# A minibinder against ribosomal protein bS6

The starting design was a 66-residue minibinder that laid its β-strands against the strands of small ribosomal subunit protein bS6 and a nearby target helix. All structures and binding effects described here were predicted by computation, and none was measured in the laboratory.

Target sequence: MKYYEIVLMIHPDKSDKVKVFISNYNRFIVEKKGKVHRTEDWGRRQLAYPIKKLQKAHYILMNIELSSNYIHEVRKKIQFDNFIIRHLIMCTTKNNITPSIMMNAVKEQQQEKRLSPVTNRSLVS

Starting binder: QNLKSIKVYRPIGKNEYNYFLMLAYRFKGELYIEIYKISKKGISRKEMEKLAEEIVKDLIKKLLNQ

This is the structural model for those sequences.
């Protein structure tokens, strides 16, 4: 069993179906006797340069535990997925149960967009 | 400078490597996350790292010169 971190860049038109997308990968990994330890949704983000004429992508991080015998099947599933425009699979030395550096950056950006606590509590009045 | 980088060096065969560069940075109030794959046959790890540094320099220069 080894630990992997997977970053997926998904076609932005499929953002509304991301939960189904993640669930399908979770099931696939569990069927291979693996475990999904964390999933981070980084949201739809502006690309710094166009990829396949797209200006945005939906980013997902997954931390999984899986036998090295099956990681090729996960990579193959990703490669045949027409909605994934880029991916990165990293073998890690330990289970990452804390938020990634990237997720912390996303959370910081979201906190900066929230105004004062009074405003952010949406006293929508 | 709000640039964060992750560098992943993956051997895929004899004298064959994939090098991944993941960058996260802020520009004009937006958070950008990029993934580059460098895949060149017969290139050393040091040479791939130099190519990755050139990509980072060119990107920073391009974004600043907008």
């Amino acid at each position: 069993m080894k630990y992997y971190e997977i970053v997926l860049m998904i076609h932005p038109d499929k953002s509304d179906k991301v939960k189904v997308f993640i669930s399908n990968y979770n099931r696939f990994i569990v069927e291979k006797k693996g475990k999904v330890h964390r999933t981070e949704d980084w949201g739809r983000r502006q690309l710094a340069y166009p990829i396949k004429k797209l200006q945005k992508a939906h980013y997902i991080l997954m931390n999984i535990e899986l036998s090295s015998n099956y990681i090729h099947e996960v990579r193959k599933k990703i490669q045949f997925d027409n909605f994934i425009i880029r991916h990165l699979i990293m073998c890690t030395t330990k289970n990452n149960i804390t938020p990634s550096i990237m997720m912390n950056a996303v959370k910081e950006q979201q906190q900066e967009k929230r105004l004062s606590p009074v405003t952010n509590r949406s006293l929508v009045s | 400078q709000n640039l964060k980088s992750i560098k992943v060096y993956r051997p895929i065969g004899k004298n064959e490597y994939n090098y991944f560069l993941m960058l996260a940075y802020r520009f004009k109030g937006e958070l950008y996350i990029e993934i580059y794959k460098i895949s060149k046959k017969g290139i050393s790890r040091k040479e791939m790292e130099k190519l990755a540094e050139e990509i980072v320099k060119d990107l920073i220069k391009k974004l600043l010169n907008q």

The binder's third strand made backbone hydrogen bonds from L31, I33 and I35 to target R45, Y59 and R86. On its second strand, F20 and M22 covered a hydrophobic patch formed by target V7, W42, L88 and M102.

## The second and third strands

The first round tried R26S, and predicted affinity decreased. The second-strand arginine had rested against target Q109 and formed a salt bridge with E112. Serine lacks both the reach and the charge, a plausible cause, though the variant could not be placed reliably.

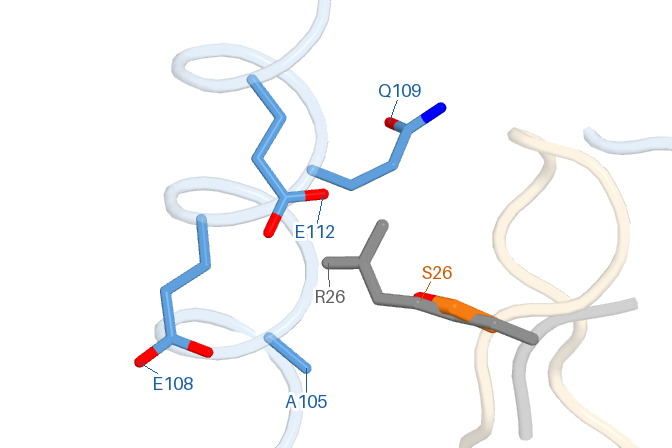
R26S near target Q109 and E112, with the old side chain gray, the new one orange and target residues blue. These views use one predicted model apiece and draw its polar contacts as dashes; the text follows the consensus of the predictions, so the two can differ.

Swapping in L31S and Y32W lowered predicted affinity. On the third strand, leucine had touched target R45, A105 and V106, while tyrosine lay along Q46 to A48. The new binding mode was uncertain; either lost hydrophobic surface or added bulk could have been responsible.

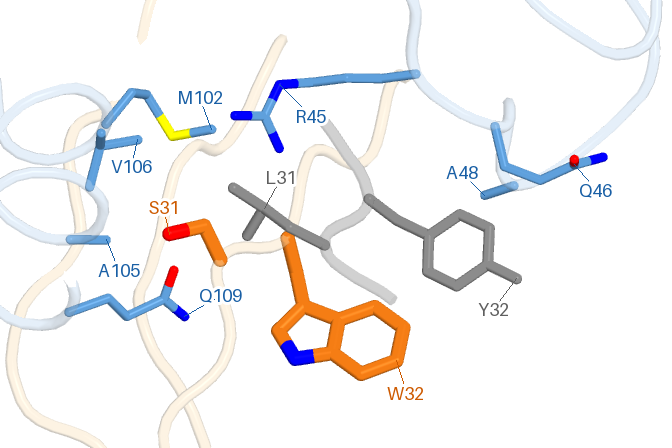
L31S and Y32W with target R45, Q46, A48, A105 and V106.

K14H with M22I increased predicted affinity greatly and became the current lead. First-strand position 14 had no stable target contact before or after. Isoleucine at 22 kept target W42, L88 and M102 but gave up V7, while binder Y9 and F20 gained target M90. A β-branched residue may have steadied the second strand, but neither swap was tested alone.

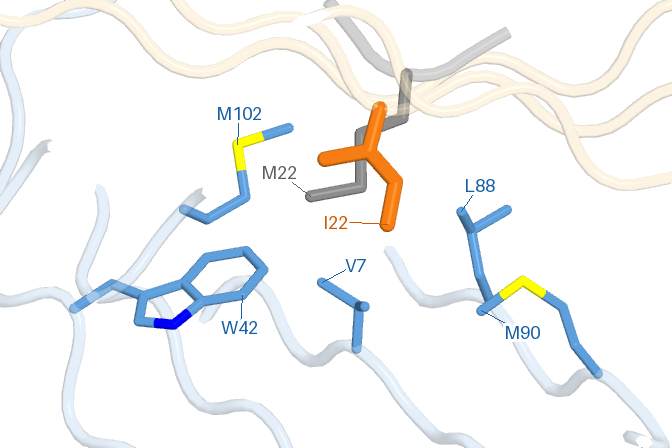
M22I among target V7, W42, L88, M90 and M102.

## The loops and the neighboring third strand

With K4R and R26S together, predicted affinity increased, and both were carried forward. In the N-terminal loop, K4 had been pairing with target E108; arginine paired with E112 instead, as position 26 let go of it. R4 may thus have replaced R26, which would explain why serine was now tolerated.

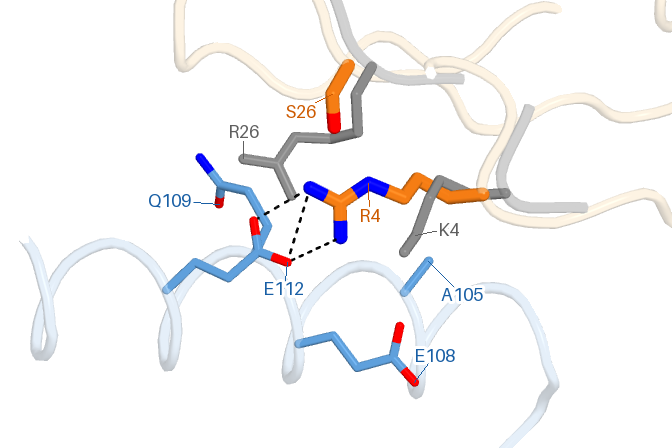
K4R and R26S beside target A105, E108, Q109 and E112.

I43L left predicted affinity essentially unchanged and was not kept. Neither side chain at this loop position engaged the target consistently.

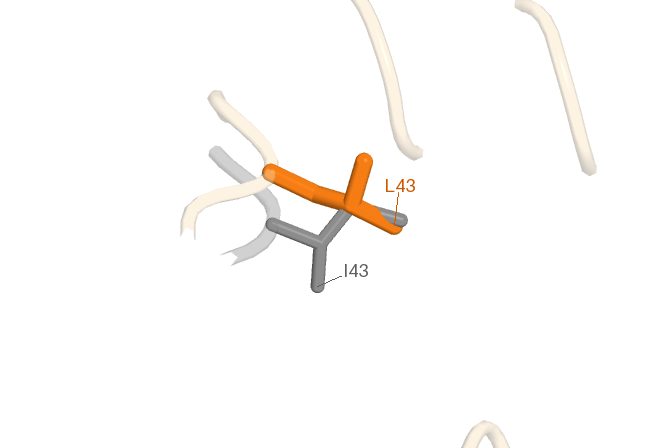
I43L, with no target residue near enough to draw.

Next came N2K and L3S, and predicted affinity decreased sharply. Neither original loop residue had a steady partner, and the new serine only grazed target E108. Yet the binder shifted, separating R4 from target E112 and F20 from target M90. The local contacts did not explain the movement.

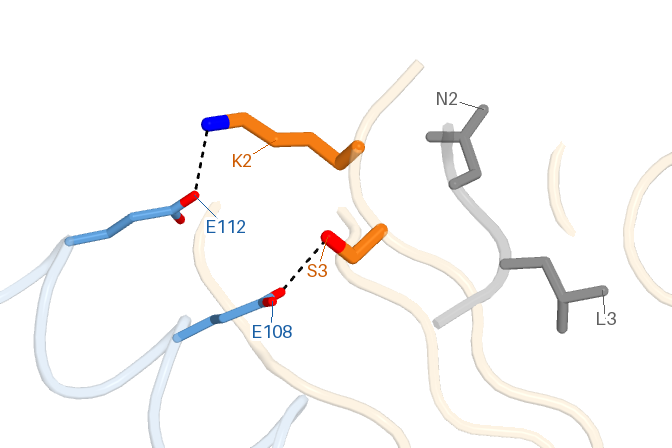
N2K and L3S near target E108 and E112, with the old binder overlaid on the new pose.

The pair L31H and I33T brought a large decrease in predicted affinity. L31 had lain against target R45, V106 and Q109, and I33 against W42, R45 and Y59. No dependable pose emerged, perhaps because more polar side chains covered these aromatic and aliphatic surfaces poorly.

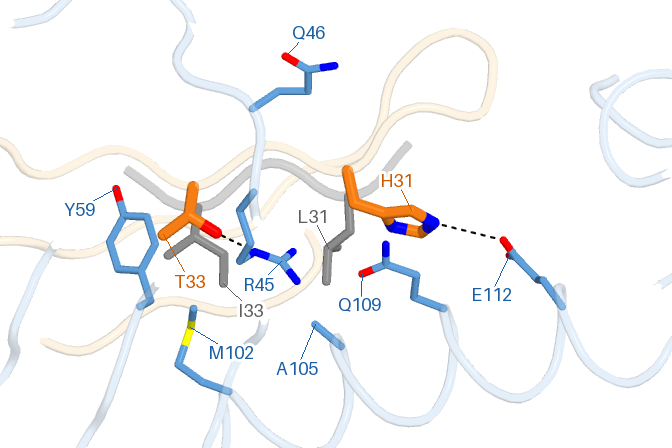
L31H and I33T with target R45, Y59, A105 and Q109.

After S5E and S39P, predicted affinity fell steeply. Loop residue S5 had hydrogen-bonded to the backbone of target I101 and touched M102; glutamate sat against I101, close to the like charge of E108. Position 39 had no steady contact either way, but proline could have distorted the third strand. Both repulsion and strain were plausible.

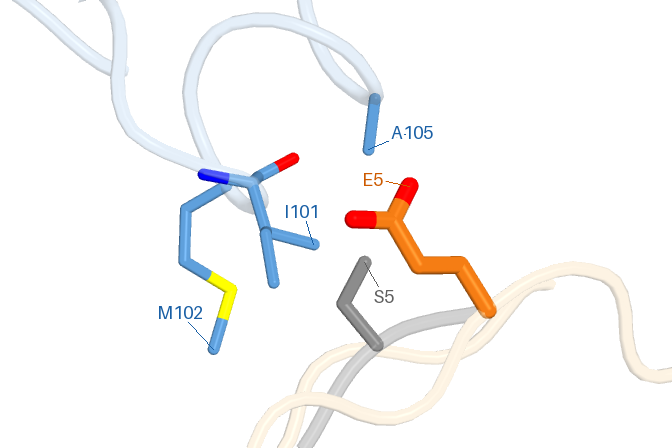
S5E beside target I101, M102 and A105.

Combining I33V with L63P decreased predicted affinity greatly. I33 had covered target W42, R45 and Y59, and L63, in the binder's helix, had met target A48. Valine trims the packing surface and proline tends to break helices, but without a trustworthy pose either explanation remained a guess.

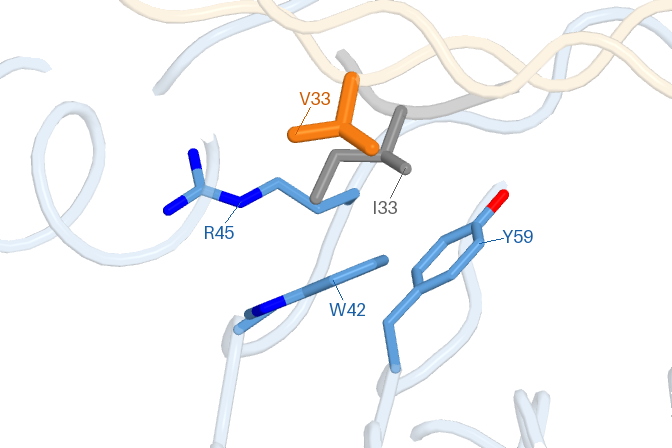
I33V against target W42, R45 and Y59.

## Across the sheet and toward the target helix

R10K made no appreciable difference to predicted affinity, so the current lead stood. The first-strand arginine had only brushed target M90, and lysine preserved the charge without finding a partner.

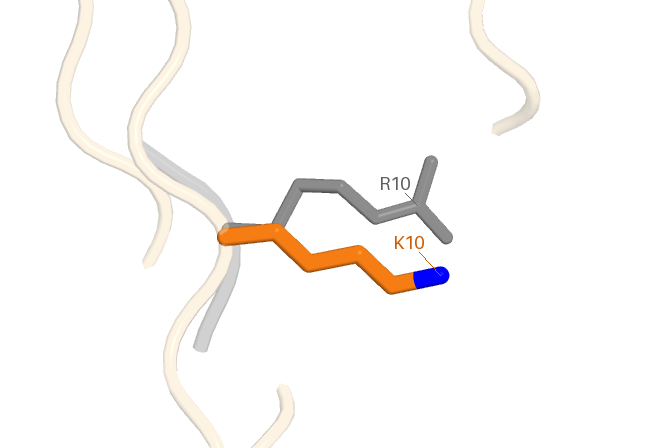
R10K, with no target residue within drawing range.

The Y25R round gave a large drop in predicted affinity. This second-strand tyrosine had made only glancing contact with target A48, too little to explain the result. Its ring may have supported the binder's own fold; the arginine variant could not be positioned with confidence.

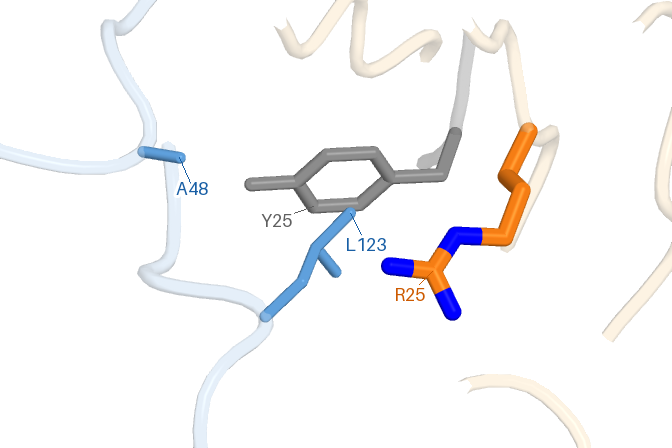
Y25R near target A48 and L123.

I35K and Y36F together decreased predicted affinity markedly. I35 had nestled against target V7 and M9, with a backbone hydrogen bond to R86, whereas lysine merely skimmed that area. Phenylalanine lost the tyrosine's faint contact with target Y49. Putting a charge on a hydrophobic patch seemed the likelier problem, though it was not isolated.

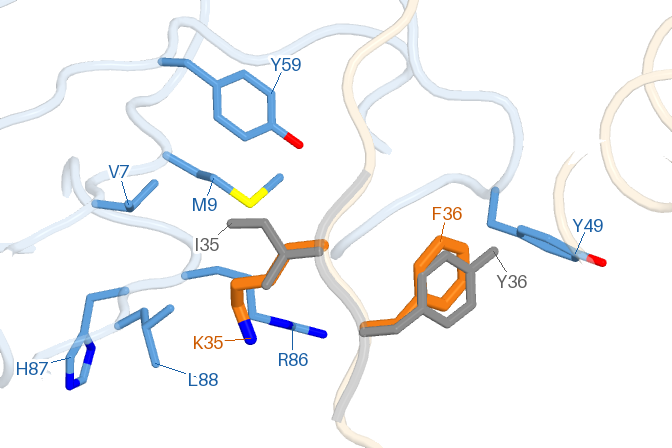
I35K and Y36F with target V7, M9, Y49, R86 and L88.

When R4K was paired with S26F, predicted affinity decreased by a wide margin. Position 4 traded its salt bridge with target E112 for one with E108, and phenylalanine settled against Q109. As in the first round, neither position offered an arginine to E112, suggesting that this pairing mattered more than the added packing.

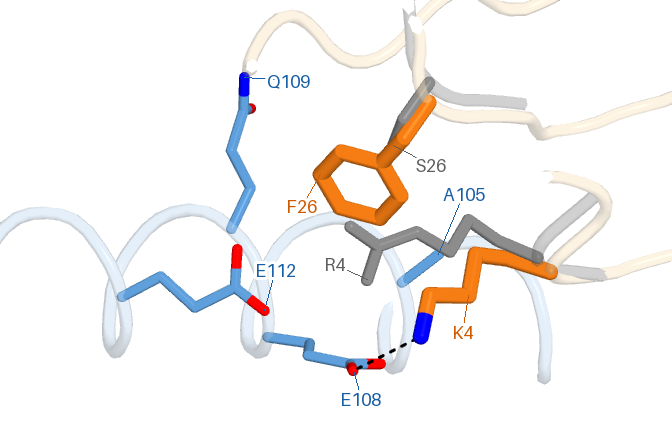
R4K and S26F beside target E108, Q109 and E112.

R4H with Y36G reduced predicted affinity. Histidine, shorter and mostly neutral, lost the bridge to target E112 and only brushed A105 and E108. Glycine removed a light touch on target Y49, while binder E34 moved its hydrogen bond from the target's A48 backbone to Y49. The lost bridge or a looser third strand could account for the decrease.

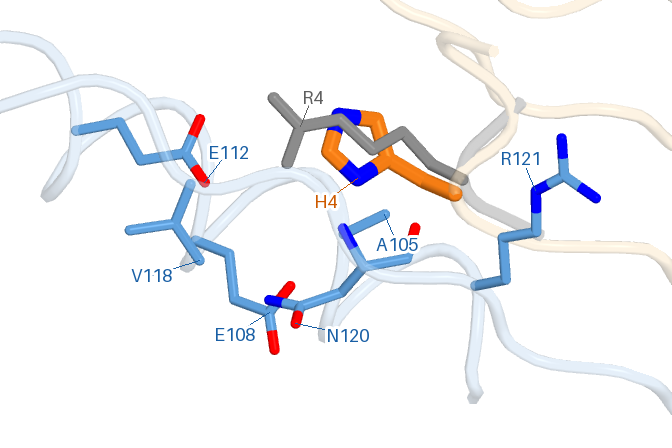
R4H near target A105, E108 and E112.

## The first two strands and the hydrophobic patch

Y9F and G29A produced a steep decrease in predicted affinity. Y9 had hydrogen-bonded to target E5 and leaned on L88 and M90, while loop residue G29 made a backbone hydrogen bond to target Q109. The variant's placement was unresolved. Phenylalanine lacks the hydroxyl, and alanine restricts the backbone, so either could have hurt.

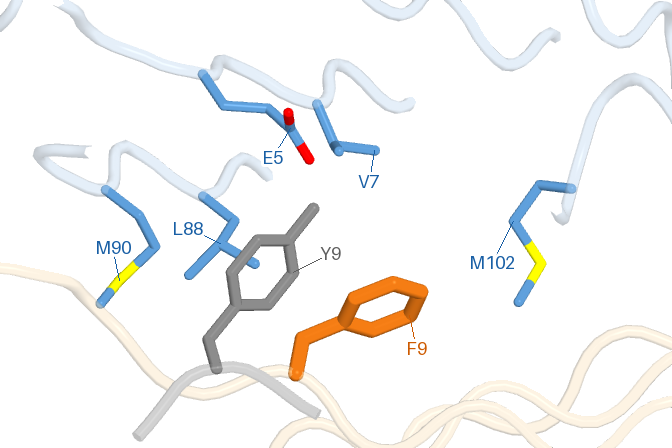
Y9F with target E5, V7, L88 and M90, the variant overlaid on the earlier design's pose.

Y9F alone decreased predicted affinity. The ring still met target E5, L88 and M90 and added V7, but the hydrogen bond to E5 was gone, suggesting that the hydroxyl was useful. The heavier loss in the preceding round implied a further cost from G29A.

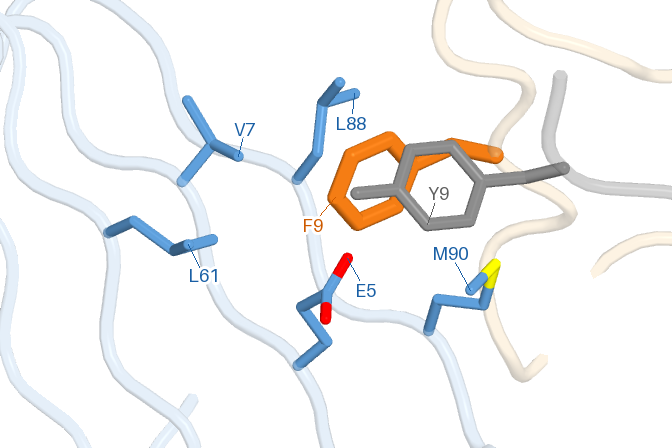
Y9F among target E5, V7, L61, L88 and M90.

With A24R, predicted affinity dropped sharply. The second-strand alanine had sat just within reach of target M102 and A105. There was probably no room for a long, charged side chain against that helix, although no reliable pose was available to show it.

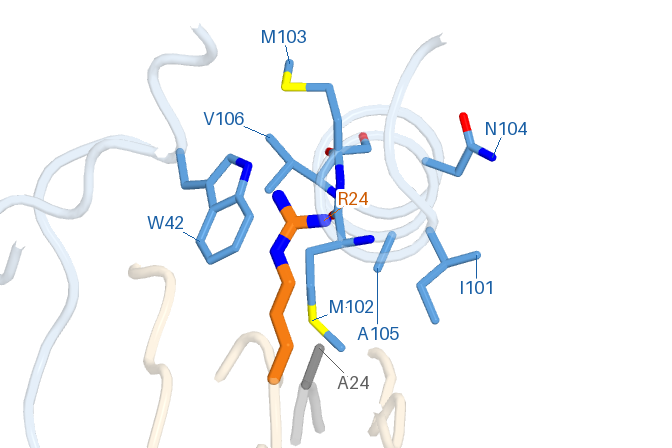
A24R near target W42, M102 and A105, the variant overlaid on the earlier design's pose.

A24N plus I33V caused a large decrease in predicted affinity. Asparagine enlarged the small residue facing target M102 and A105, and valine shortened the one covering W42, R45 and Y59. The arrangement was again uncertain. Crowding at 24 would fit the arginine result, but valine may also have contributed.

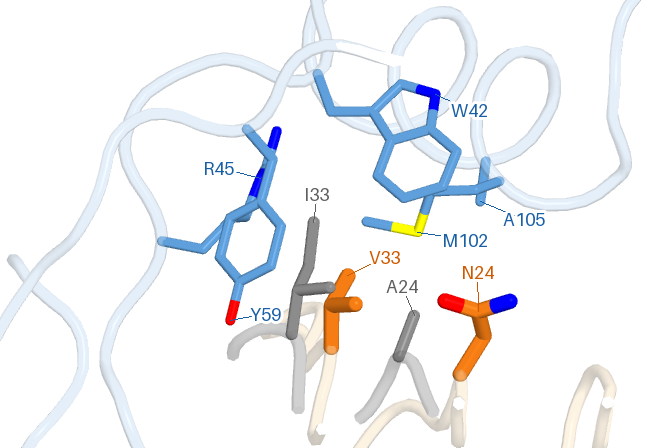
A24N and I33V with target W42, R45, Y59, M102 and A105.

P11Y increased predicted affinity greatly and became the current lead. Proline had made no lasting target contact; tyrosine hydrogen-bonded to target E5 and lay against E5 and M90. The binder shifted, bringing Y9 onto target N104 and A105 with a hydrogen bond to E108, while R4 lost target E112 and S5 lost target I101 and M102. The two tyrosines apparently more than repaid those losses, and removing proline may also have regularized the first strand.

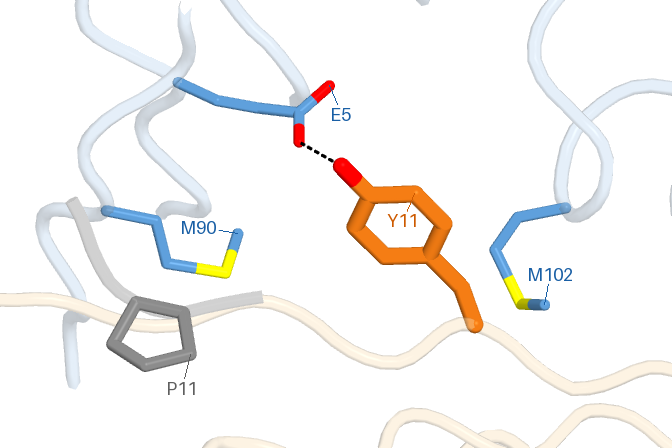
P11Y with target E5, M90 and M102, the old binder overlaid on the new pose.

## The whole interface

The best design carried K4R, P11Y, K14H, M22I and R26S, with a confidently modelled interface and far higher predicted affinity than the start.

Final binder: QNLRSIKVYRYIGHNEYNYFLILAYSFKGELYIEIYKISKKGISRKEMEKLAEEIVKDLIKKLLNQ

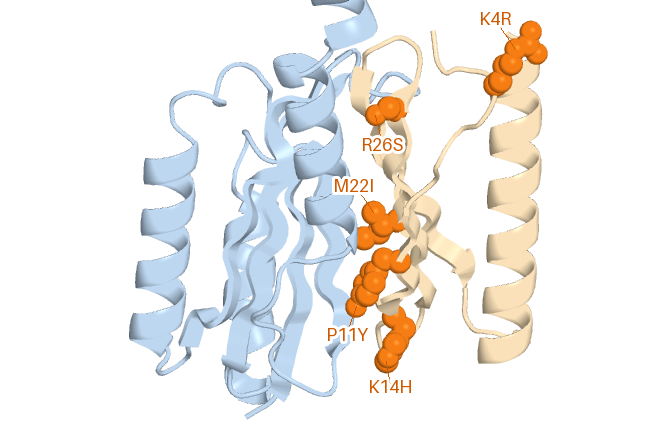
The final complex, with the target pale blue, the binder pale orange and side chains changed from the start as orange spheres.

Against bS6, the predictions favored hydrophobic side chains along the binder's third strand: L31 against target R45 and the helix, I33 over W42 and Y59, and I35 by R86 and L88, with backbone hydrogen bonds from both isoleucines. Binder Y32 covered target Q46 to A48, F20 covered L88 and M90, and I22 met M102. On the first strand, they favored tyrosines at 9 and 11 that both packed and hydrogen-bonded to target glutamates, while H14 paired backbone to backbone with target C91.

An arginine reaching target E112 appeared helpful in the earlier pose but was dispensable in the last. The predictions argued for keeping binder position 24 small and retaining Y25 and G29. More tentatively, since these swaps came in pairs, they argued against polar residues at 31, 33 and 35, an acid near target E108, and new prolines in strands or helices.